The starting design was a 123-residue nanobody directed at a DUF559 domain-containing protein from Pseudomonadota.

Target: MTKEPTDFARQLRQRETHAEKLLWKRLRGGRLDGLKFRRQHPVGRYFADFACESARLIVELDGGVHDQDDTHLNDHVRQQEIEALGWFVLRFRNEQVTVALDTVLDAIRVQAQMAVTVSSHPPVG

Starting nanobody: QVQLQESGGGLVQAGGSLRLSCTASGRTDSINIMGWFRQAPGKDREFVAAIRWSGGRTDNAGSVKGRFTISRDNAKNTVYLQMNSLKPEDTAVYYCAALVLNPGPSGQTYIYWGQGTQVTVSS

Folding the sequences together gives this model.
Amino acid sequence: MTKEPTDFARQLRQRETHAEKLLWKRLRGGRLDGLKFRRQHPVGRYFADFACESARLIVELDGGVHDQDDTHLNDHVRQQEIEALGWFVLRFRNEQVTVALDTVLDAIRVQAQMAVTVSSHPPVG
Amino acid sequence: QVQLQESGGGLVQAGGSLRLSCTASGRTDSINIMGWFRQAPGKDREFVAAIRWSGGRTDNAGSVKGRFTISRDNAKNTVYLQMNSLKPEDTAVYYCAALVLNPGPSGQTYIYWGQGTQVTVSS
């Protein structure tokens, strides 16, 4: 007996994991301009896919399965609550990561740079 | 889609100045940040400066602080990079970038690139 929903969910999970793995490989260890990202970071009552505390930046990857229209209000509420805690959210589809990873990284760098003050160095003296 | 057109590059003596322009066209209503990156031969592309479309907050890379100023003209959908006290190490192709947040189902983020403009600083 073929369990099509189980096979479909496993395939979607594998695709989401693949995009997450590709992005993490580039973010981990401060590889992107020294920015320190953590995976599955708690923010309020939510878990962020990737979070950089120093830039107050969250990066979220969207898979196709949980982008149902009937959850649109909940996604809006979630983002508002996260932003109220002082975080900025960048959201990418998994396809953007798998097809144009360097472009995704450039977007992350632009936002991280804008999230810090004019000086990114400790004050002198 | 957003299209970006840079201009203003060229050859300049060390210590000189140039002003780069970048004009956005197409669906520009969702632009969140515009900015500049540069890429020198044999090096990775690096951030130079950016300006937030709402509120106009700016930031510059440390290597260009005090020398480069980013500004914008809202009526023309244009950002400028004023580059003063140029050094040979500023030689690069300069790329305009626009960070766009779409209001679609998930509000995905996109970045769009211009074709680049060459800046060459001779000693």

Residues are numbered sequentially along each chain, not by an antibody scheme. All structures and changes in binding were predicted by computation, and none was confirmed experimentally.

The nanobody lay along a target helix running from Thr103 to Met114. Its framework residues Phe37, Phe47 and Trp113 rested on this helix, and its Arg45 formed a salt bridge with target Asp106. CDR1 and CDR2 gathered around target Met114, while in CDR3, Thr109 paired backbone to backbone with Arg91 in a target strand.

R52K/T58W/T109P was predicted to be highly unfavorable for binding. No reliable complex emerged, so the new contacts were unknown. In CDR2, Arg52 had rested against target Met114 and Thr58 had grazed it. Proline lacks an amide hydrogen and could have disrupted the pairing of binder residue 109 with target Arg91, although the mutations were not separated.

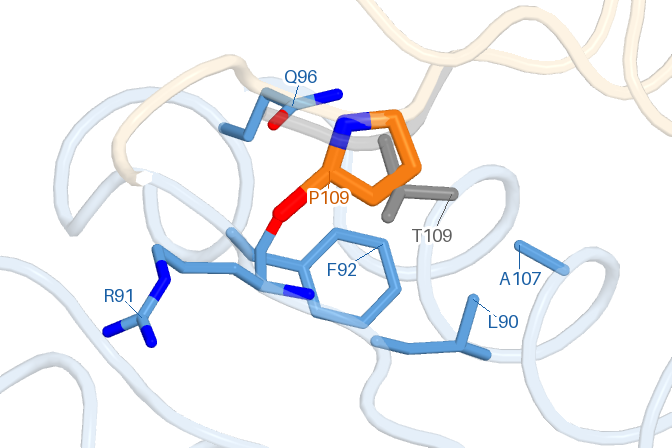
T109P near target Leu90, Arg91 and Phe92, with the old side chain gray, the new one orange and target residues blue. Here and below, any dashes link polar atoms that lie close in one sampled model; the text goes by what most predictions agree on, which may be fewer bonds.

With N32L/L99N/S106Q, the nanobody was expected to bind much more loosely, and it could not be placed with certainty. Binder Asn32 had been peripheral, Leu99 had covered target Ala107, and the Ser106 backbone had hydrogen-bonded to target Arg91. Putting a polar amide at the hydrophobic Ala107 contact was one possible cause.

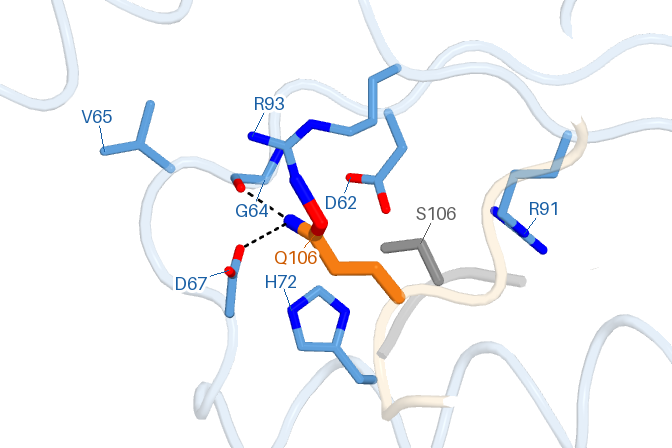
S106Q near target His72, Arg91 and Arg93.

P103G/Y110D made the modelled interaction stronger and became the incumbent, the design on which later variants were built and judged. Binder residue 103 had no persistent contact in either form, and Asp110 gave up most of the tyrosine's contact with target Gln96. Elsewhere, binder Phe37 reached target Asp106, and Phe47 and Leu99 reached target Val110, suggesting that the CDR3 changes let the nanobody settle against the helix.

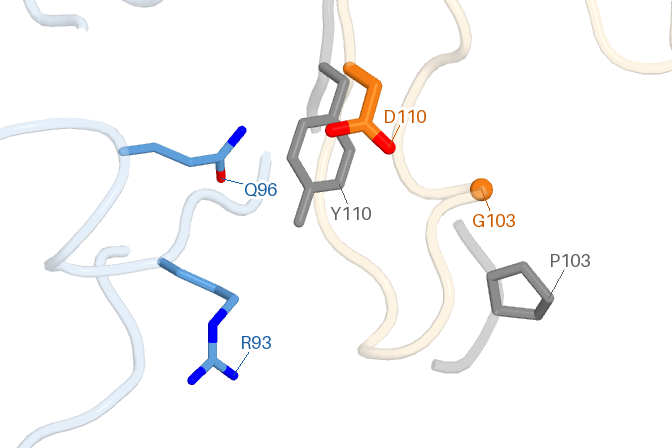
Y110D and P103G with target Arg93 and Gln96.

S106H/I111L improved the predicted affinity and was carried forward. Binder His106 lay against target Arg93, which serine had only brushed, while Leu111 kept isoleucine's contacts with target Thr103, Asp106 and Ala107. Binder Arg52 gained contact with target Met114, though Asp59 and Leu101 lost some packing. Either mutation could have supplied the benefit.

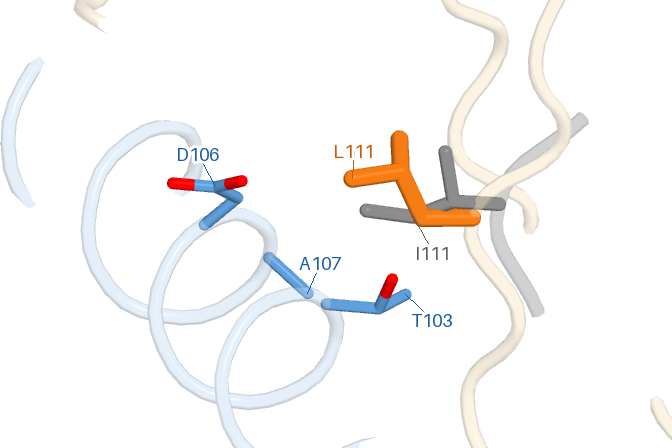
I111L beside target Thr103, Asp106 and Ala107.

A50G/I51V/L111E was computed to be strongly unfavorable and yielded no dependable structure. In CDR2, Ala50 and Ile51 had touched the target only lightly. Glutamate at binder position 111 was the likeliest culprit, since it would replace hydrophobic packing with a negative charge beside target Asp106.

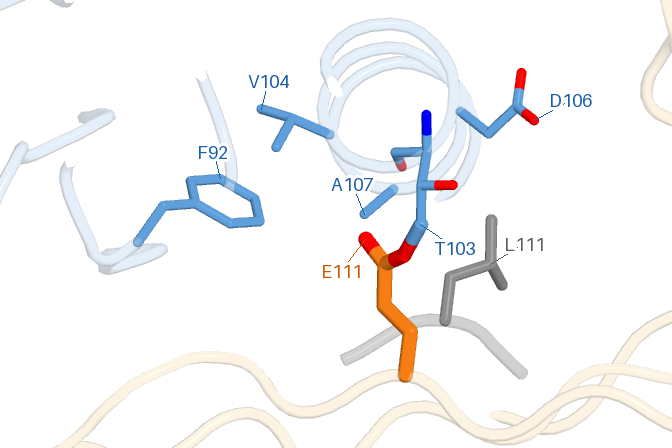
L111E near target Thr103, Asp106 and Ala107.

The I51N/G107A variant was predicted to bind about as tightly as the incumbent and was not kept. Binder residues 51 and 107 remained marginal, near target Met114 and Arg91 respectively. Binder Arg52 gained a hydrogen bond to target Gln111 while His106 left target Arg93, changes that may have offset each other.

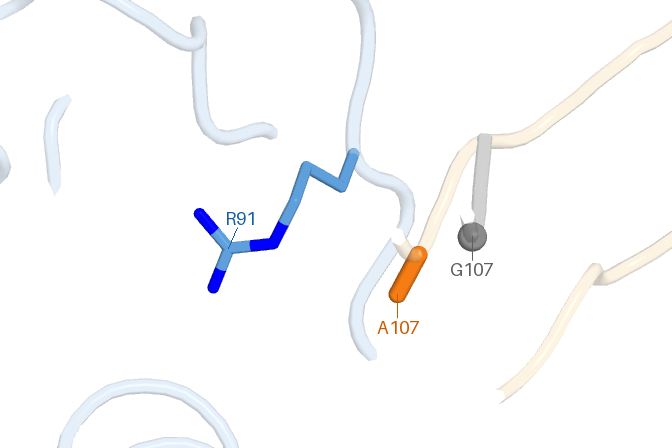
G107A beside target Arg91.

Relative to the incumbent, I33M/G107S made the computed interaction much weaker. Met33 in CDR1 kept isoleucine's contacts with target Val110 and Met114 and added Gln111, while binder Ser107 stayed marginal. Despite gains by binder Asp59 and Gln108, Leu99 lost target Val110 and Trp113 lost a hydrogen bond to target Thr103. The grip on the helix may have loosened, but the contacts did not explain so large a drop.

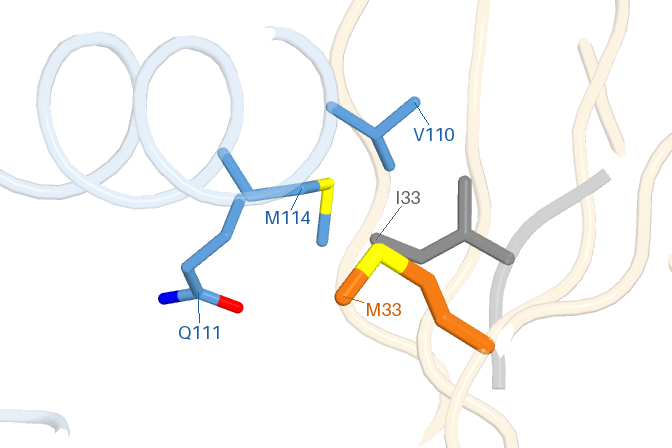
I33M with target Val110, Gln111 and Met114.

I51K/L99F compromised the expected affinity. Binder Lys51 stayed at the fringe, and Phe99 met target Ala107 and Val110 as leucine had. Binder Asp59 and Leu101 regained packing, but Leu111 lost target Asp106 and Trp113 again lost its bond to Thr103. The bulkier ring may have displaced these neighbors, though an effect of the lysine could not be excluded.

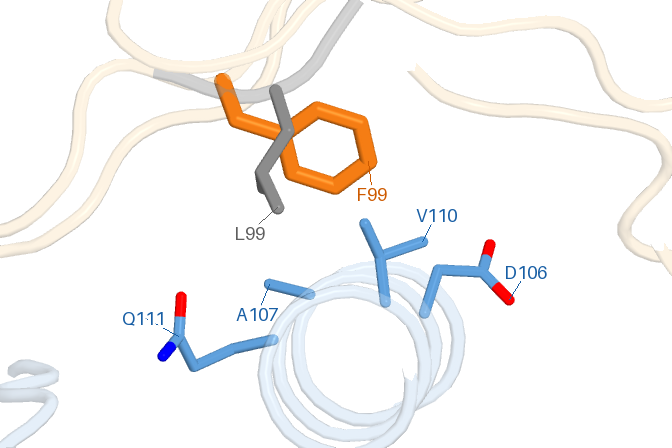
L99F near target Ala107 and Val110.

L99I/L101Y was unfavorable for predicted binding. Binder Tyr101 extended leucine's contact with target Phe88 to Leu90 and hydrogen-bonded to Gln111. Binder Ile99, however, kept target Val110 and lost Ala107. Branching closer to the backbone may have spoiled a fit that the tyrosine's new contacts could not make up for.

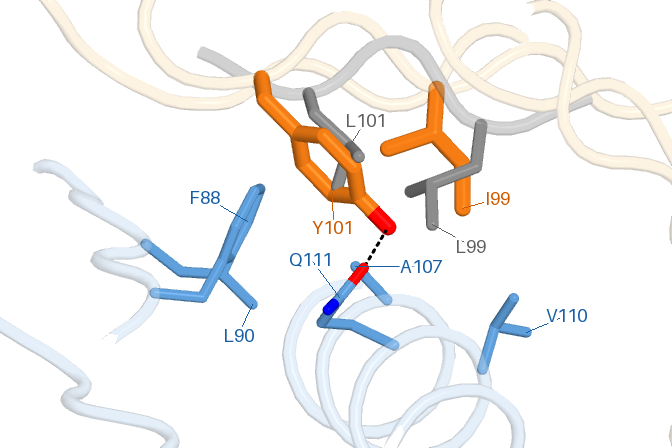
L101Y and L99I with target Phe88, Leu90, Ala107, Val110 and Gln111.

With I33T/L111M, modelled binding was about the same, and the incumbent stood. Binder Met111 preserved leucine's contacts, suggesting that this site accepted several aliphatic shapes. Binder Thr33 kept target Val110 but lost Met114. Gains by Arg52 and Asp59 in CDR2 accompanied losses by Leu99, Leu101 and His106 in CDR3.

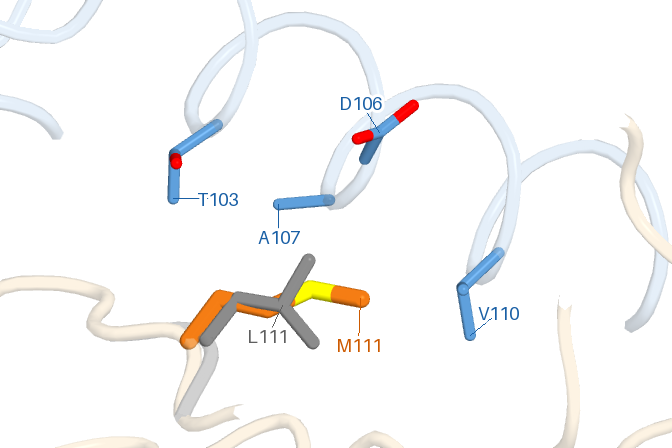
L111M near target Thr103, Asp106 and Ala107.

G107L made the predicted interaction stronger and became the incumbent. Where glycine had only skimmed target Arg91, leucine reached His76 and Gln79 on another target helix. Binder Asn102 also hydrogen-bonded to Gln79 and Pro105 met target His72, although Leu101 lost target Phe88. Leucine apparently bridged a gap that alanine and serine had been too short to span.

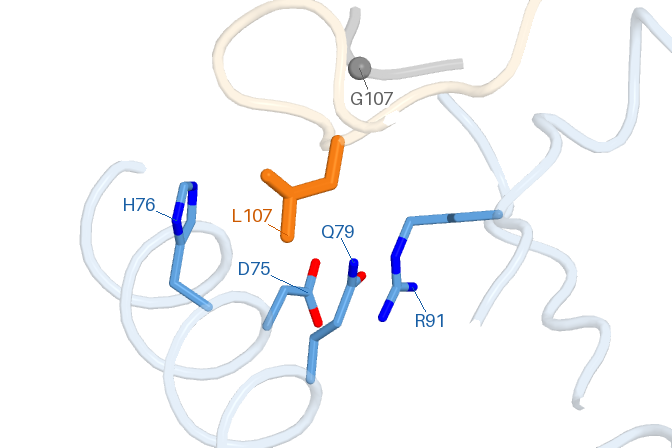
G107L with target Asp75, His76, Gln79 and Arg91.

R52Y severely compromised the computed affinity. Like arginine, tyrosine lay against target Met114, yet in CDR3, Pro105 lost target His72 and Asp110 lost a hydrogen bond to target Gln96. A rigid ring in place of a flexible, charged chain may have shifted the whole nanobody, since the local contact did not explain the loss.

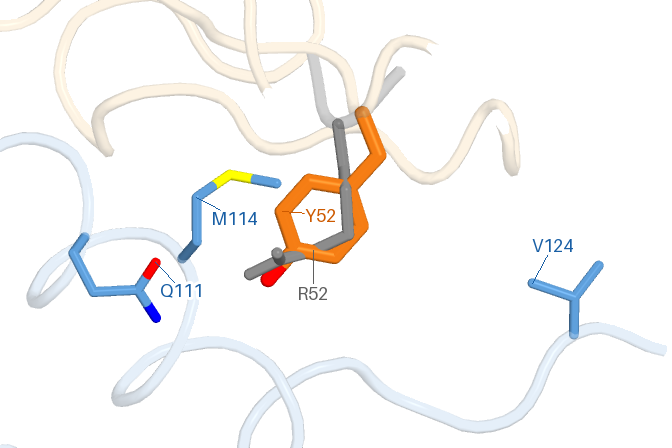
R52Y near target Gln111 and Met114.

N32Y/R52Y/T109W was predicted to be very unfavorable, and no trustworthy binding geometry was found. Binder Asn32 had made no lasting contact, and R52Y had already been costly alone. Tryptophan at binder position 109 may also have crowded target Phe92 and disturbed threonine's hydrogen bonds with target Arg91 and Gln96.

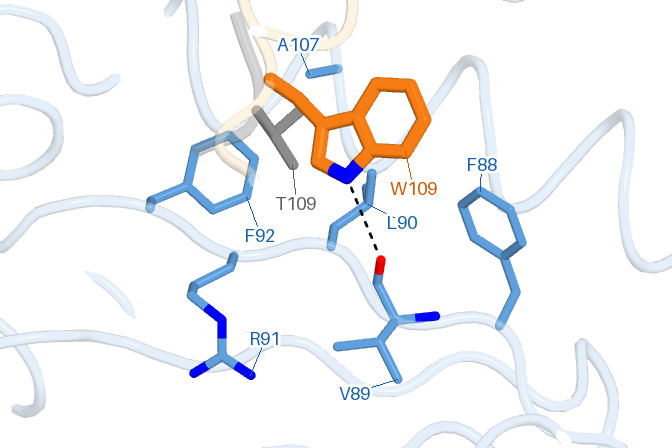
T109W near target Leu90, Arg91 and Phe92.

The D59N/N102W/G103P variant was expected to bind more tightly and was adopted, restoring the original proline. Binder Asp59 had by then only grazed target Gln113, whereas asparagine, which can donate hydrogen bonds as well as accept them, bonded to its side chain and backbone. Binder Trp102 gave up the bond to target Gln79, and neither it nor Pro103 made a steady contact. Elsewhere, binder Arg52 bonded to target Gln111, Leu101 regained Phe88, and the Gly104 backbone bonded to His76. Asn59 offered the most direct explanation, but reshaping of CDR3 could also have contributed.

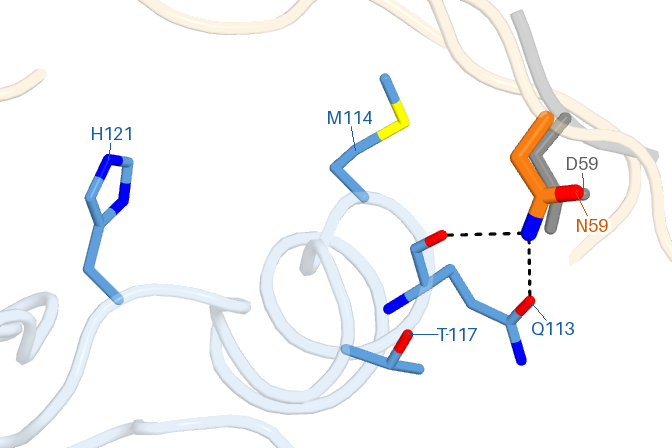
D59N near target Gln113 and Met114.

I33V/L99Y made the modelled interaction far weaker. The nanobody adopted a different pose, in which Tyr99 left target Ala107 and Val110 for Gln111, Met114 and Val118, hydrogen-bonding to Gln111. Binder Val33 kept target Met114 and added Thr117 and Val118. The large, polar-tipped tyrosine may not have fitted the leucine's site.

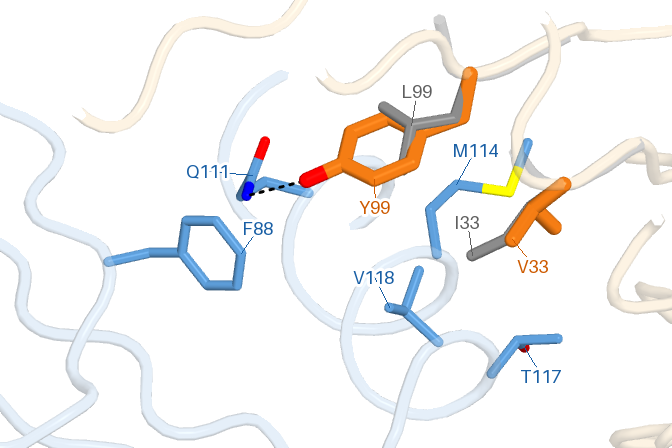
L99Y and I33V with target Gln111, Met114, Thr117 and Val118, the old binder laid onto the new pose.

R57F roughly conserved the predicted affinity and was not retained. Phenylalanine in CDR2 kept arginine's contact with target Met114 and added Thr117, but could not hydrogen-bond to the Met114 backbone. The extra packing seemed to compensate for the lost bond.

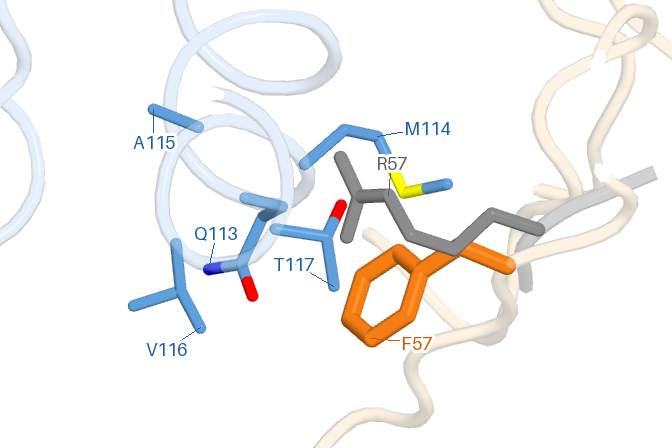
R57F near target Met114 and Thr117.

The best design overall carried D59N/N102W/S106H/G107L/Y110D/I111L. It was predicted to bind far better than the start, with a confidently modelled interface.

Final nanobody: QVQLQESGGGLVQAGGSLRLSCTASGRTDSINIMGWFRQAPGKDREFVAAIRWSGGRTNNAGSVKGRFTISRDNAKNTVYLQMNSLKPEDTAVYYCAALVLWPGPHLQTDLYWGQGTQVTVSS

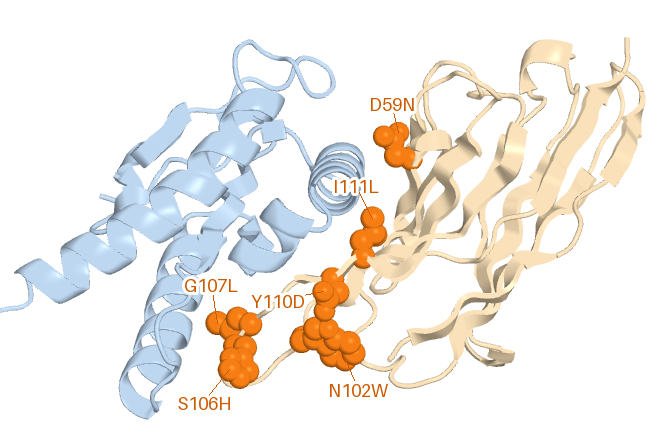
The final complex, with the target pale blue, the nanobody pale orange and side chains that differ from the start as orange spheres.

The predictions favored a binder that covered the target helix from Thr103 to Met114 with aromatic framework residues and moderately sized aliphatic side chains. Leucine suited binder position 99, over target Ala107 and Val110, and leucine or methionine suited position 111, while Arg45 paired with target Asp106. At the end of the helix, the favored partners were Arg52 for target Gln111 and Met114, a neutral amide at 59 for target Gln113, and arginine or phenylalanine at 57. In CDR3, the models favored keeping Thr109 paired with the target strand at Arg91 and placing leucine at 107 to reach target His76 and Gln79.

The clearest thing to avoid was tyrosine at binder position 52. The predictions also argued against replacing Leu99, putting an acid at 111, or putting proline or tryptophan at 109, although those changes were only tried alongside others.